# Nanobody variants against aspartate 1-decarboxylase

A helical leucine with two aspartates close by marks this site on aspartate 1-decarboxylase, which extends over neighbouring loops and a strand edge. Every structure here is predicted, and every verdict on binding is computed from those structures rather than measured.

Target sequence: MKLHIFKSKIHRATVTNADLYYEGSITIDMDLVDLAGMMPNEKVQVVNNNNGARFETYIIRGKRGSGTIQLNGAAARLASIGDEIIIITYAEMEPEEAKDYKPTVVLVDKKNRPKKIFQLGEETTPEEAPSLEQRN

Starting nanobody: EVQLLESGGGEVQPGGSLRLSCAASGFTFSDASLHWYRQAPGKQREWVSTILPGGRIAYAESVKGRFTISRDNAKNTLYLQMSSLRAEDTAVYYCARMRIRYNPSLVWGQGTLVTVKP

Numbering is sequential along each chain, with no antibody scheme, and residues are the binder's unless marked as the target's. Each round changes the parent, meaning the best design so far.

## CDR2 at the helix and CDR3 at the adjoining loop

Round 1 puts phenylalanine in place of Ala58, a CDR2 residue resting against target Pro114. Relative to the parent, the change greatly strengthens the predicted association. The ring keeps that contact and reaches target Asp31 and Leu35, probably filling space that a methyl group leaves empty. Trp47, Thr50 and Leu52 also gain packing, while Arg56 leaves target Gly65. Phe58 is carried forward.

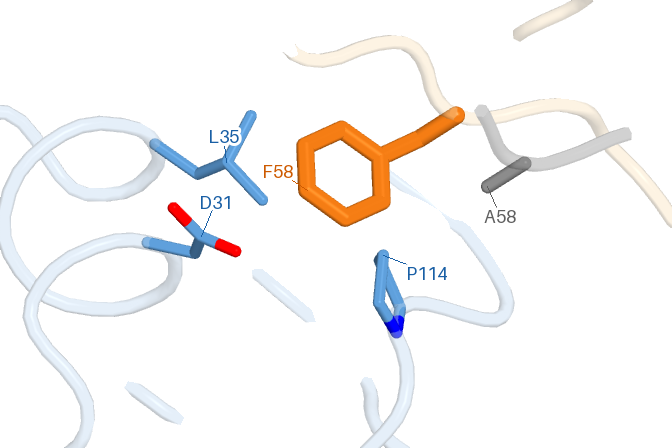
Phenylalanine (orange) in place of Ala58 (gray), with target Asp31, Leu35 and Pro114 in blue. Dashes in these pictures mark polar contacts in a single prediction; the discussion ignores those that don't recur across predictions.

Round 2 tries tryptophan in place of Pro104 in CDR3, which touches target Lys7 and makes a backbone hydrogen bond to target Tyr101. The modelled interaction is essentially unaffected, and the parent stands. Tryptophan touches target Lys7 and Gly37, but the backbone bond goes, as do Asn103's contacts with target Met93 and Glu97. Gains and losses may cancel.

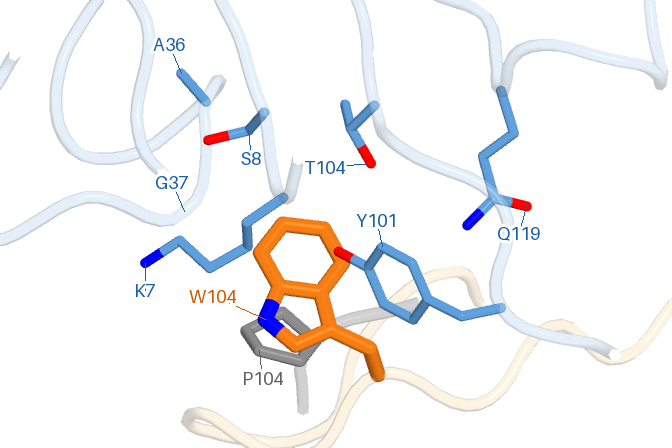
Tryptophan in place of Pro104, with target Lys7, Gly37 and Tyr101.

Round 3 combines phenylalanine in place of Leu52 with lysine in place of Arg56. The leucine lies against target Asp34 and Leu35, while the arginine forms a salt bridge with target Asp31 and touches target Arg64. Once both are in the sequence, expected affinity is much lower, so neither is kept. Phe52 still meets the helix and Lys56 keeps the bridge, but framework Tyr37 loses its hydrogen bond to the backbone of target Ile117. The larger ring may disturb how the binder sits.

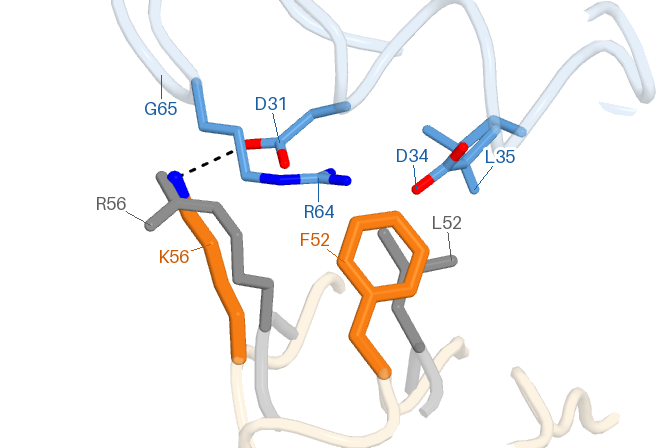
Phenylalanine in place of Leu52 and lysine in place of Arg56, with target Asp31, Asp34, Leu35 and Arg64.

## CDR1 and CDR3

Round 4 brings isoleucine in place of Ser33, which has no steady contact, and methionine in place of Pro104, which meets target Lys7 and Tyr101. With these changes, predicted affinity rises, and the variant becomes the parent. Ile33 brings CDR1 against target Asp34, while Met104 trades proline's contacts for target Ala36, Gly37 and Thr104. Added packing is a plausible cause, but either change could be responsible.

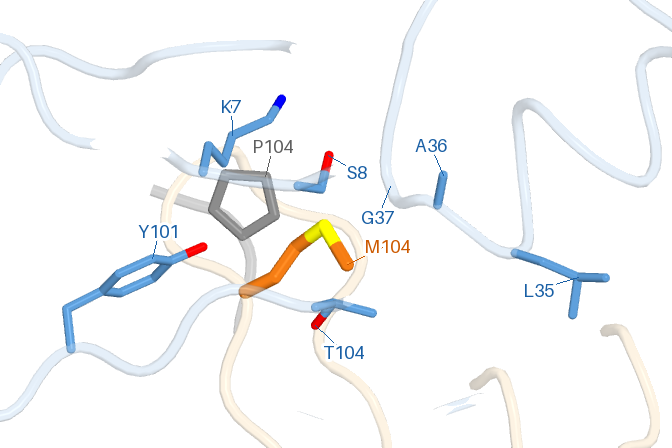
Methionine in place of Pro104, with target Ala36, Gly37 and Thr104.

Round 5 tries aspartate in place of Asn103, which only grazes target Tyr101; binding holds steady, per model. Aspartate makes the same glancing contact, so its charge probably has little to act on. The parent keeps asparagine.

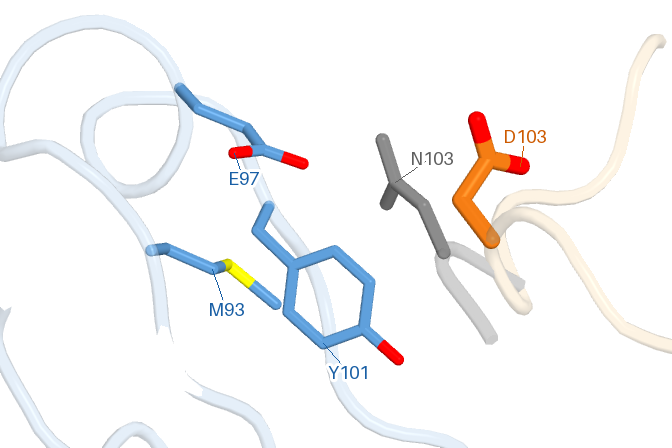
Aspartate in place of Asn103, with target Met93, Glu97 and Tyr101.

## Along the helix and its flanks

Round 6 puts glutamate in place of Phe58 and tyrosine in place of Met104. The phenylalanine covers target Asp31, Leu35 and Pro114, and the methionine covers target Ala36, Gly37 and Thr104. Relative to the parent, the pair weakens the computed association and is dropped. In a shifted pose, Glu58 forms a salt bridge with target Arg113 and still touches target Pro114 but leaves the helix, while Tyr104 retains only target Gly37. The new bridge apparently cannot repay the lost packing.

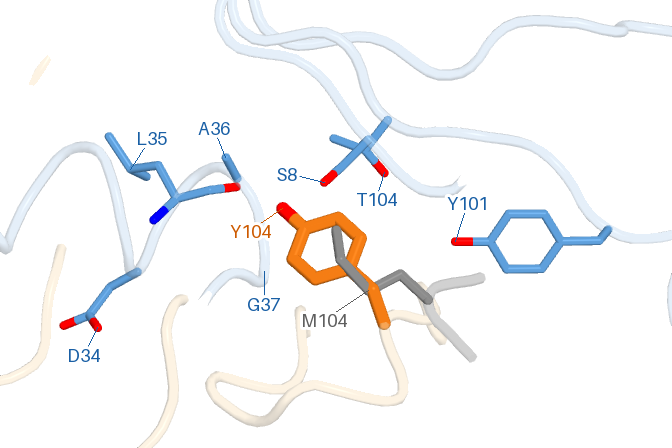
Tyrosine in place of Met104, with target Ala36, Gly37 and Thr104.

Round 7 has tyrosine in place of Leu52, which sits against target Asp31, Asp34 and Leu35, and lysine in place of Tyr59, which brushes target Pro114. The predicted interaction suffers badly, and the parent stays. Tyr52 hydrogen-bonds to target Asp34 and Arg64, while Lys59 remains peripheral. The binder moves, and Trp47 gains a backbone bond to target Ile117 as Tyr37 loses its own. Round 3 shows the same exchange, suggesting that a ring at 52 is felt as far away as the strand.

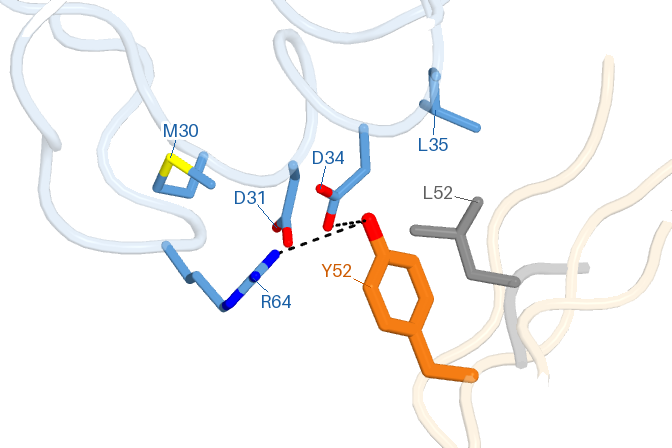
Tyrosine in place of Leu52, with target Asp31, Asp34, Leu35 and Arg64.

Round 8 pairs tyrosine in place of Ile33, which touches target Asp34, with isoleucine in place of Met104, which touches target Ala36, Gly37 and Thr104. With both in the sequence, modelled affinity is far lower, and neither is retained. Tyr33 adds a hydrogen bond to target Asp34, and Ile104 meets target Lys7 and Gly37 while its backbone bonds to target Tyr101. The pose shifts, but these contacts alone do not explain the loss.

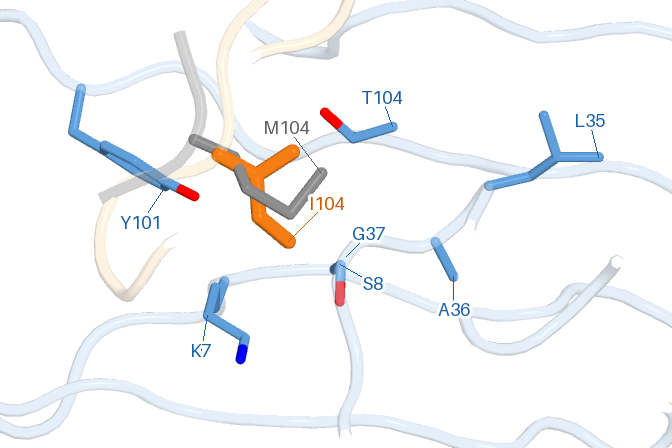
Isoleucine in place of Met104, with target Lys7, Gly37 and Tyr101.

Round 9 puts aspartate in place of Arg56, which bridges to target Asp31 and touches target Arg64, and arginine in place of Ser105, which skims target Gln119. With this pair, predicted affinity stays about where it was, and the parent is unchanged. Asp56 sits near the like charge of target Asp31, while Arg105 bridges to target Glu97 and leans on target Tyr101. The effects may offset each other, or both may be small.

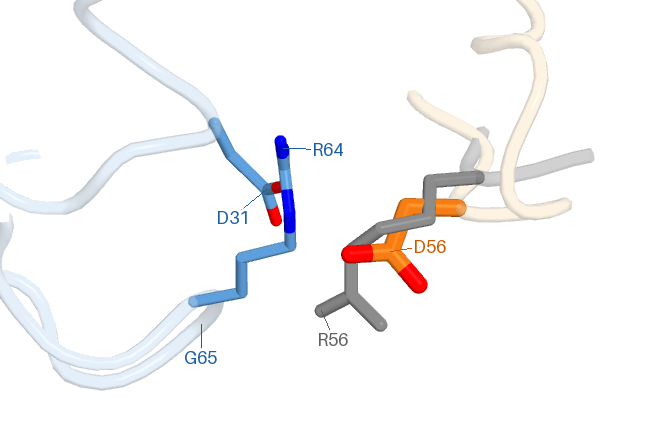
Aspartate in place of Arg56, with target Asp31, Arg64 and Gly65.

Round 10 tries tyrosine in place of Leu52, against target Asp31, Asp34 and Leu35, with threonine in place of Tyr59, at the fringe of target Pro114. Binding drops sharply, per model, and the pair is set aside. Tyr52 hydrogen-bonds to target Asp34 and the backbone of target Asp31, and Thr59 makes no lasting contact. Again the pose moves and Tyr37 loses its strand bond. Bulk at 52 is the likely common cause, although no round changes that position alone.

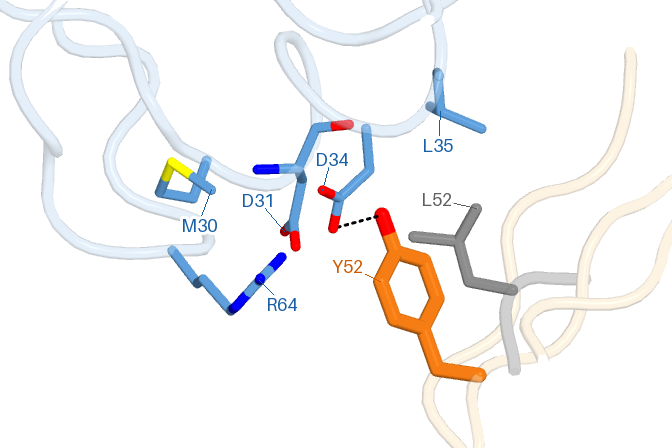
Tyrosine in place of Leu52, with target Asp31, Asp34 and Leu35.

## CDR3 around target Gly37

Round 11 puts lysine in place of Arg99, which has no stable contact, and proline in place of Met104, which rests on target Ala36, Gly37 and Thr104. Relative to the parent, the changes strengthen the predicted association, and both are carried forward. Proline, the starting residue here, keeps methionine's partners and adds target Lys7 and a backbone hydrogen bond to target Thr104. Lys99 finds no steady partner. Elsewhere, Arg101 bridges to target Asp34, Met98 reaches target Gly37 and Gln44 hydrogen-bonds to target Glu128. CDR3 may settle into a better-fitting shape through either change or both.

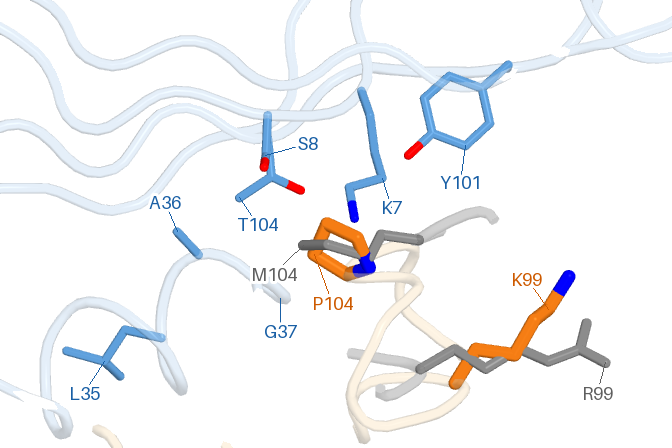
Proline in place of Met104 and lysine in place of Arg99, with target Lys7, Ala36, Gly37 and Thr104.

## Around target Asp31, Asp34 and Leu35

Round 12 tests serine in place of Arg56, the salt-bridge partner of target Asp31. The computed interaction is largely unaffected, so arginine stays. Serine hydrogen-bonds to the same aspartate, which suggests that a positive charge is dispensable here.

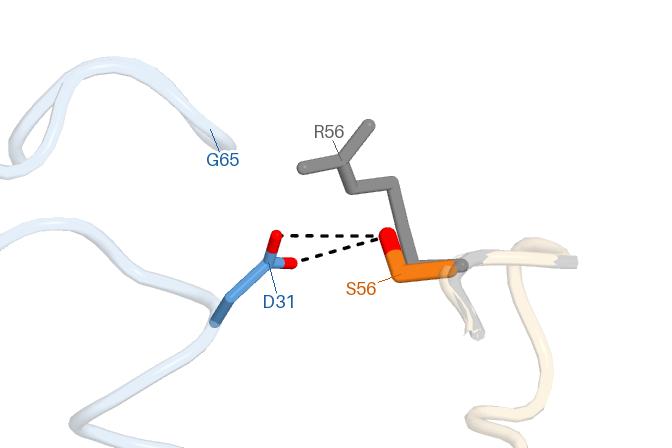
Serine in place of Arg56, with target Asp31 and Gly65.

Round 13 combines tyrosine in place of Phe58, which spans target Asp31, Leu35 and Pro114, with glutamine in place of Ser105, which grazes target Tyr101 and Thr104. Once both are in, expected affinity is about the same, and the parent stands. Tyr58 gives up target Leu35 but keeps the other contacts and hydrogen-bonds to target Asp31, while Gln105 lies against target Tyr101. Either ring seems able to fill the space at 58.

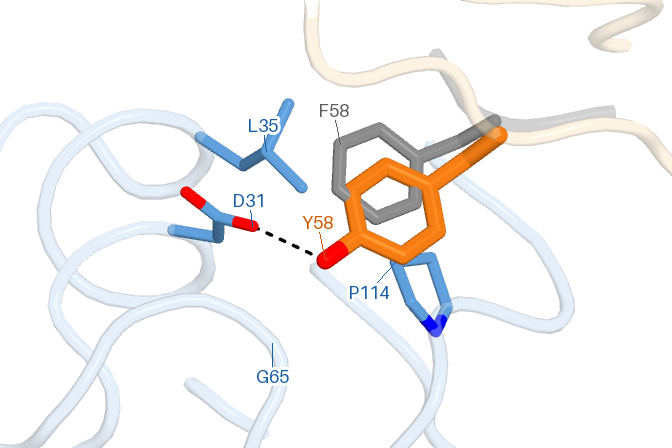
Tyrosine in place of Phe58, with target Asp31, Leu35 and Pro114.

Round 14 has asparagine in place of Ile33, which touches target Asp34, and arginine in place of Thr50, which touches target Leu35. With these changes, predicted affinity falls steeply, and neither is kept. The binder cannot be placed reliably, so there are no new contacts to read. A long, charged side chain may fit poorly against that leucine, and losing the isoleucine could also matter.

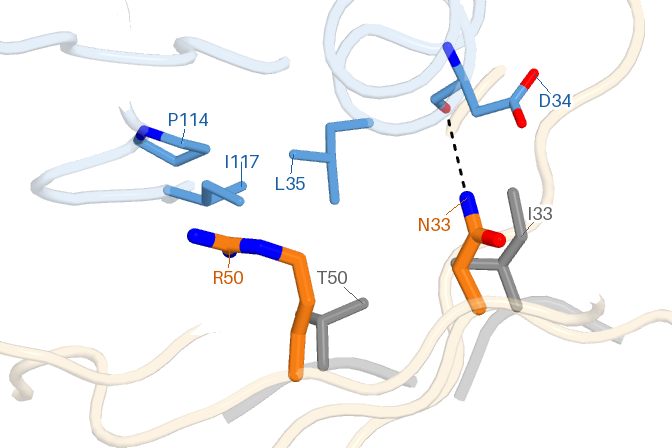
Arginine in place of Thr50 and asparagine in place of Ile33, with target Asp34, Leu35, Pro114 and Ile117.

Round 15 tries lysine in place of Arg56, which pairs with target Asp31; modelled binding holds steady, and the parent remains. Lysine preserves the salt bridge. Although the parent differs, this points to Phe52 as the likelier source of the loss in round 3.

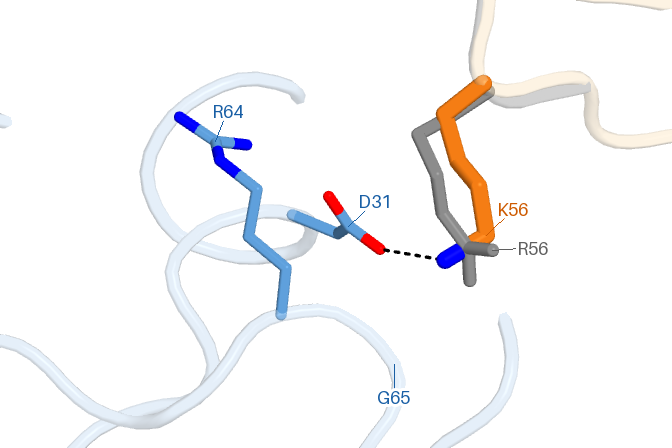
Lysine in place of Arg56, with target Asp31, Arg64 and Gly65.

Round 16 puts glycine in place of Arg101, which bridges to target Asp34, and glutamate in place of Ser105, which lightly touches target Tyr101 and Thr104. Relative to the parent, the pair does not appreciably alter the predicted association and is not adopted. Gly101 only brushes target Gly37 and Met38, and Glu105 rests on target Tyr101. The lost bridge probably matters little, unless the glutamate compensates.

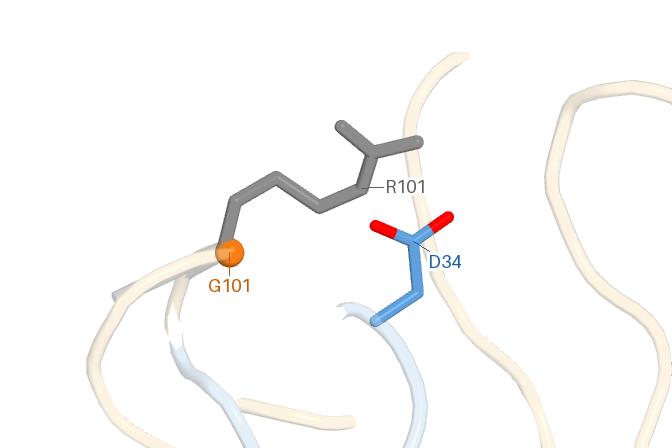
Glycine in place of Arg101, with target Asp34.

## The whole interface

The round 11 variant ranks highest, with predicted binding far above that of the start, from which it differs by Ile33, Phe58 and Lys99.

Final sequence: EVQLLESGGGEVQPGGSLRLSCAASGFTFSDAILHWYRQAPGKQREWVSTILPGGRIFYAESVKGRFTISRDNAKNTLYLQMSSLRAEDTAVYYCARMKIRYNPSLVWGQGTLVTVKP

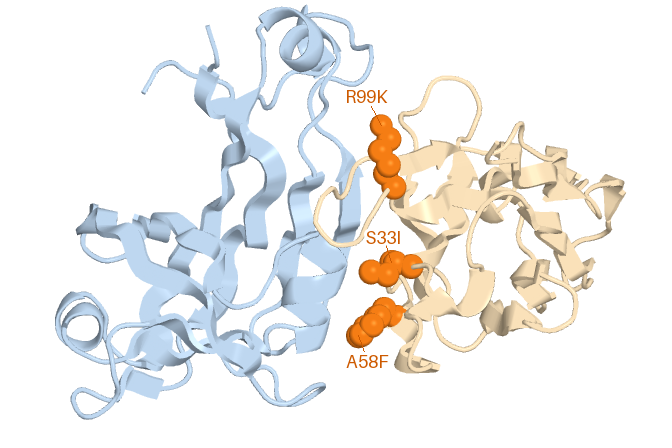
The final complex, with the target pale blue, the binder pale orange and the side chains that differ from the start as orange spheres.

The predictions favor a binder that covers the target's helix while staying seated on its strand. The clearest preference is for an aromatic ring at 58, between target Asp31 and Pro114. Ile33, Thr50 and Leu52 complete the packing on the helix, and Pro104 fits beside target Gly37, though support for these comes from paired changes. Framework Tyr37 and Trp47, never varied, hold the strand around target Ile117.

Positions 56, 101, 103 and 105 appear tolerant, and extra salt bridges or hydrogen bonds are no sure route to better predicted binding. The predictions argue most consistently against aromatic residues at 52. They also disfavor Glu58 with Tyr104, Tyr33 with Ile104, and Asn33 with Arg50. Despite its aspartates, this helix appears to want closely fitting, mostly nonpolar side chains, with a ring at 58 and smaller ones at 33, 50 and 52.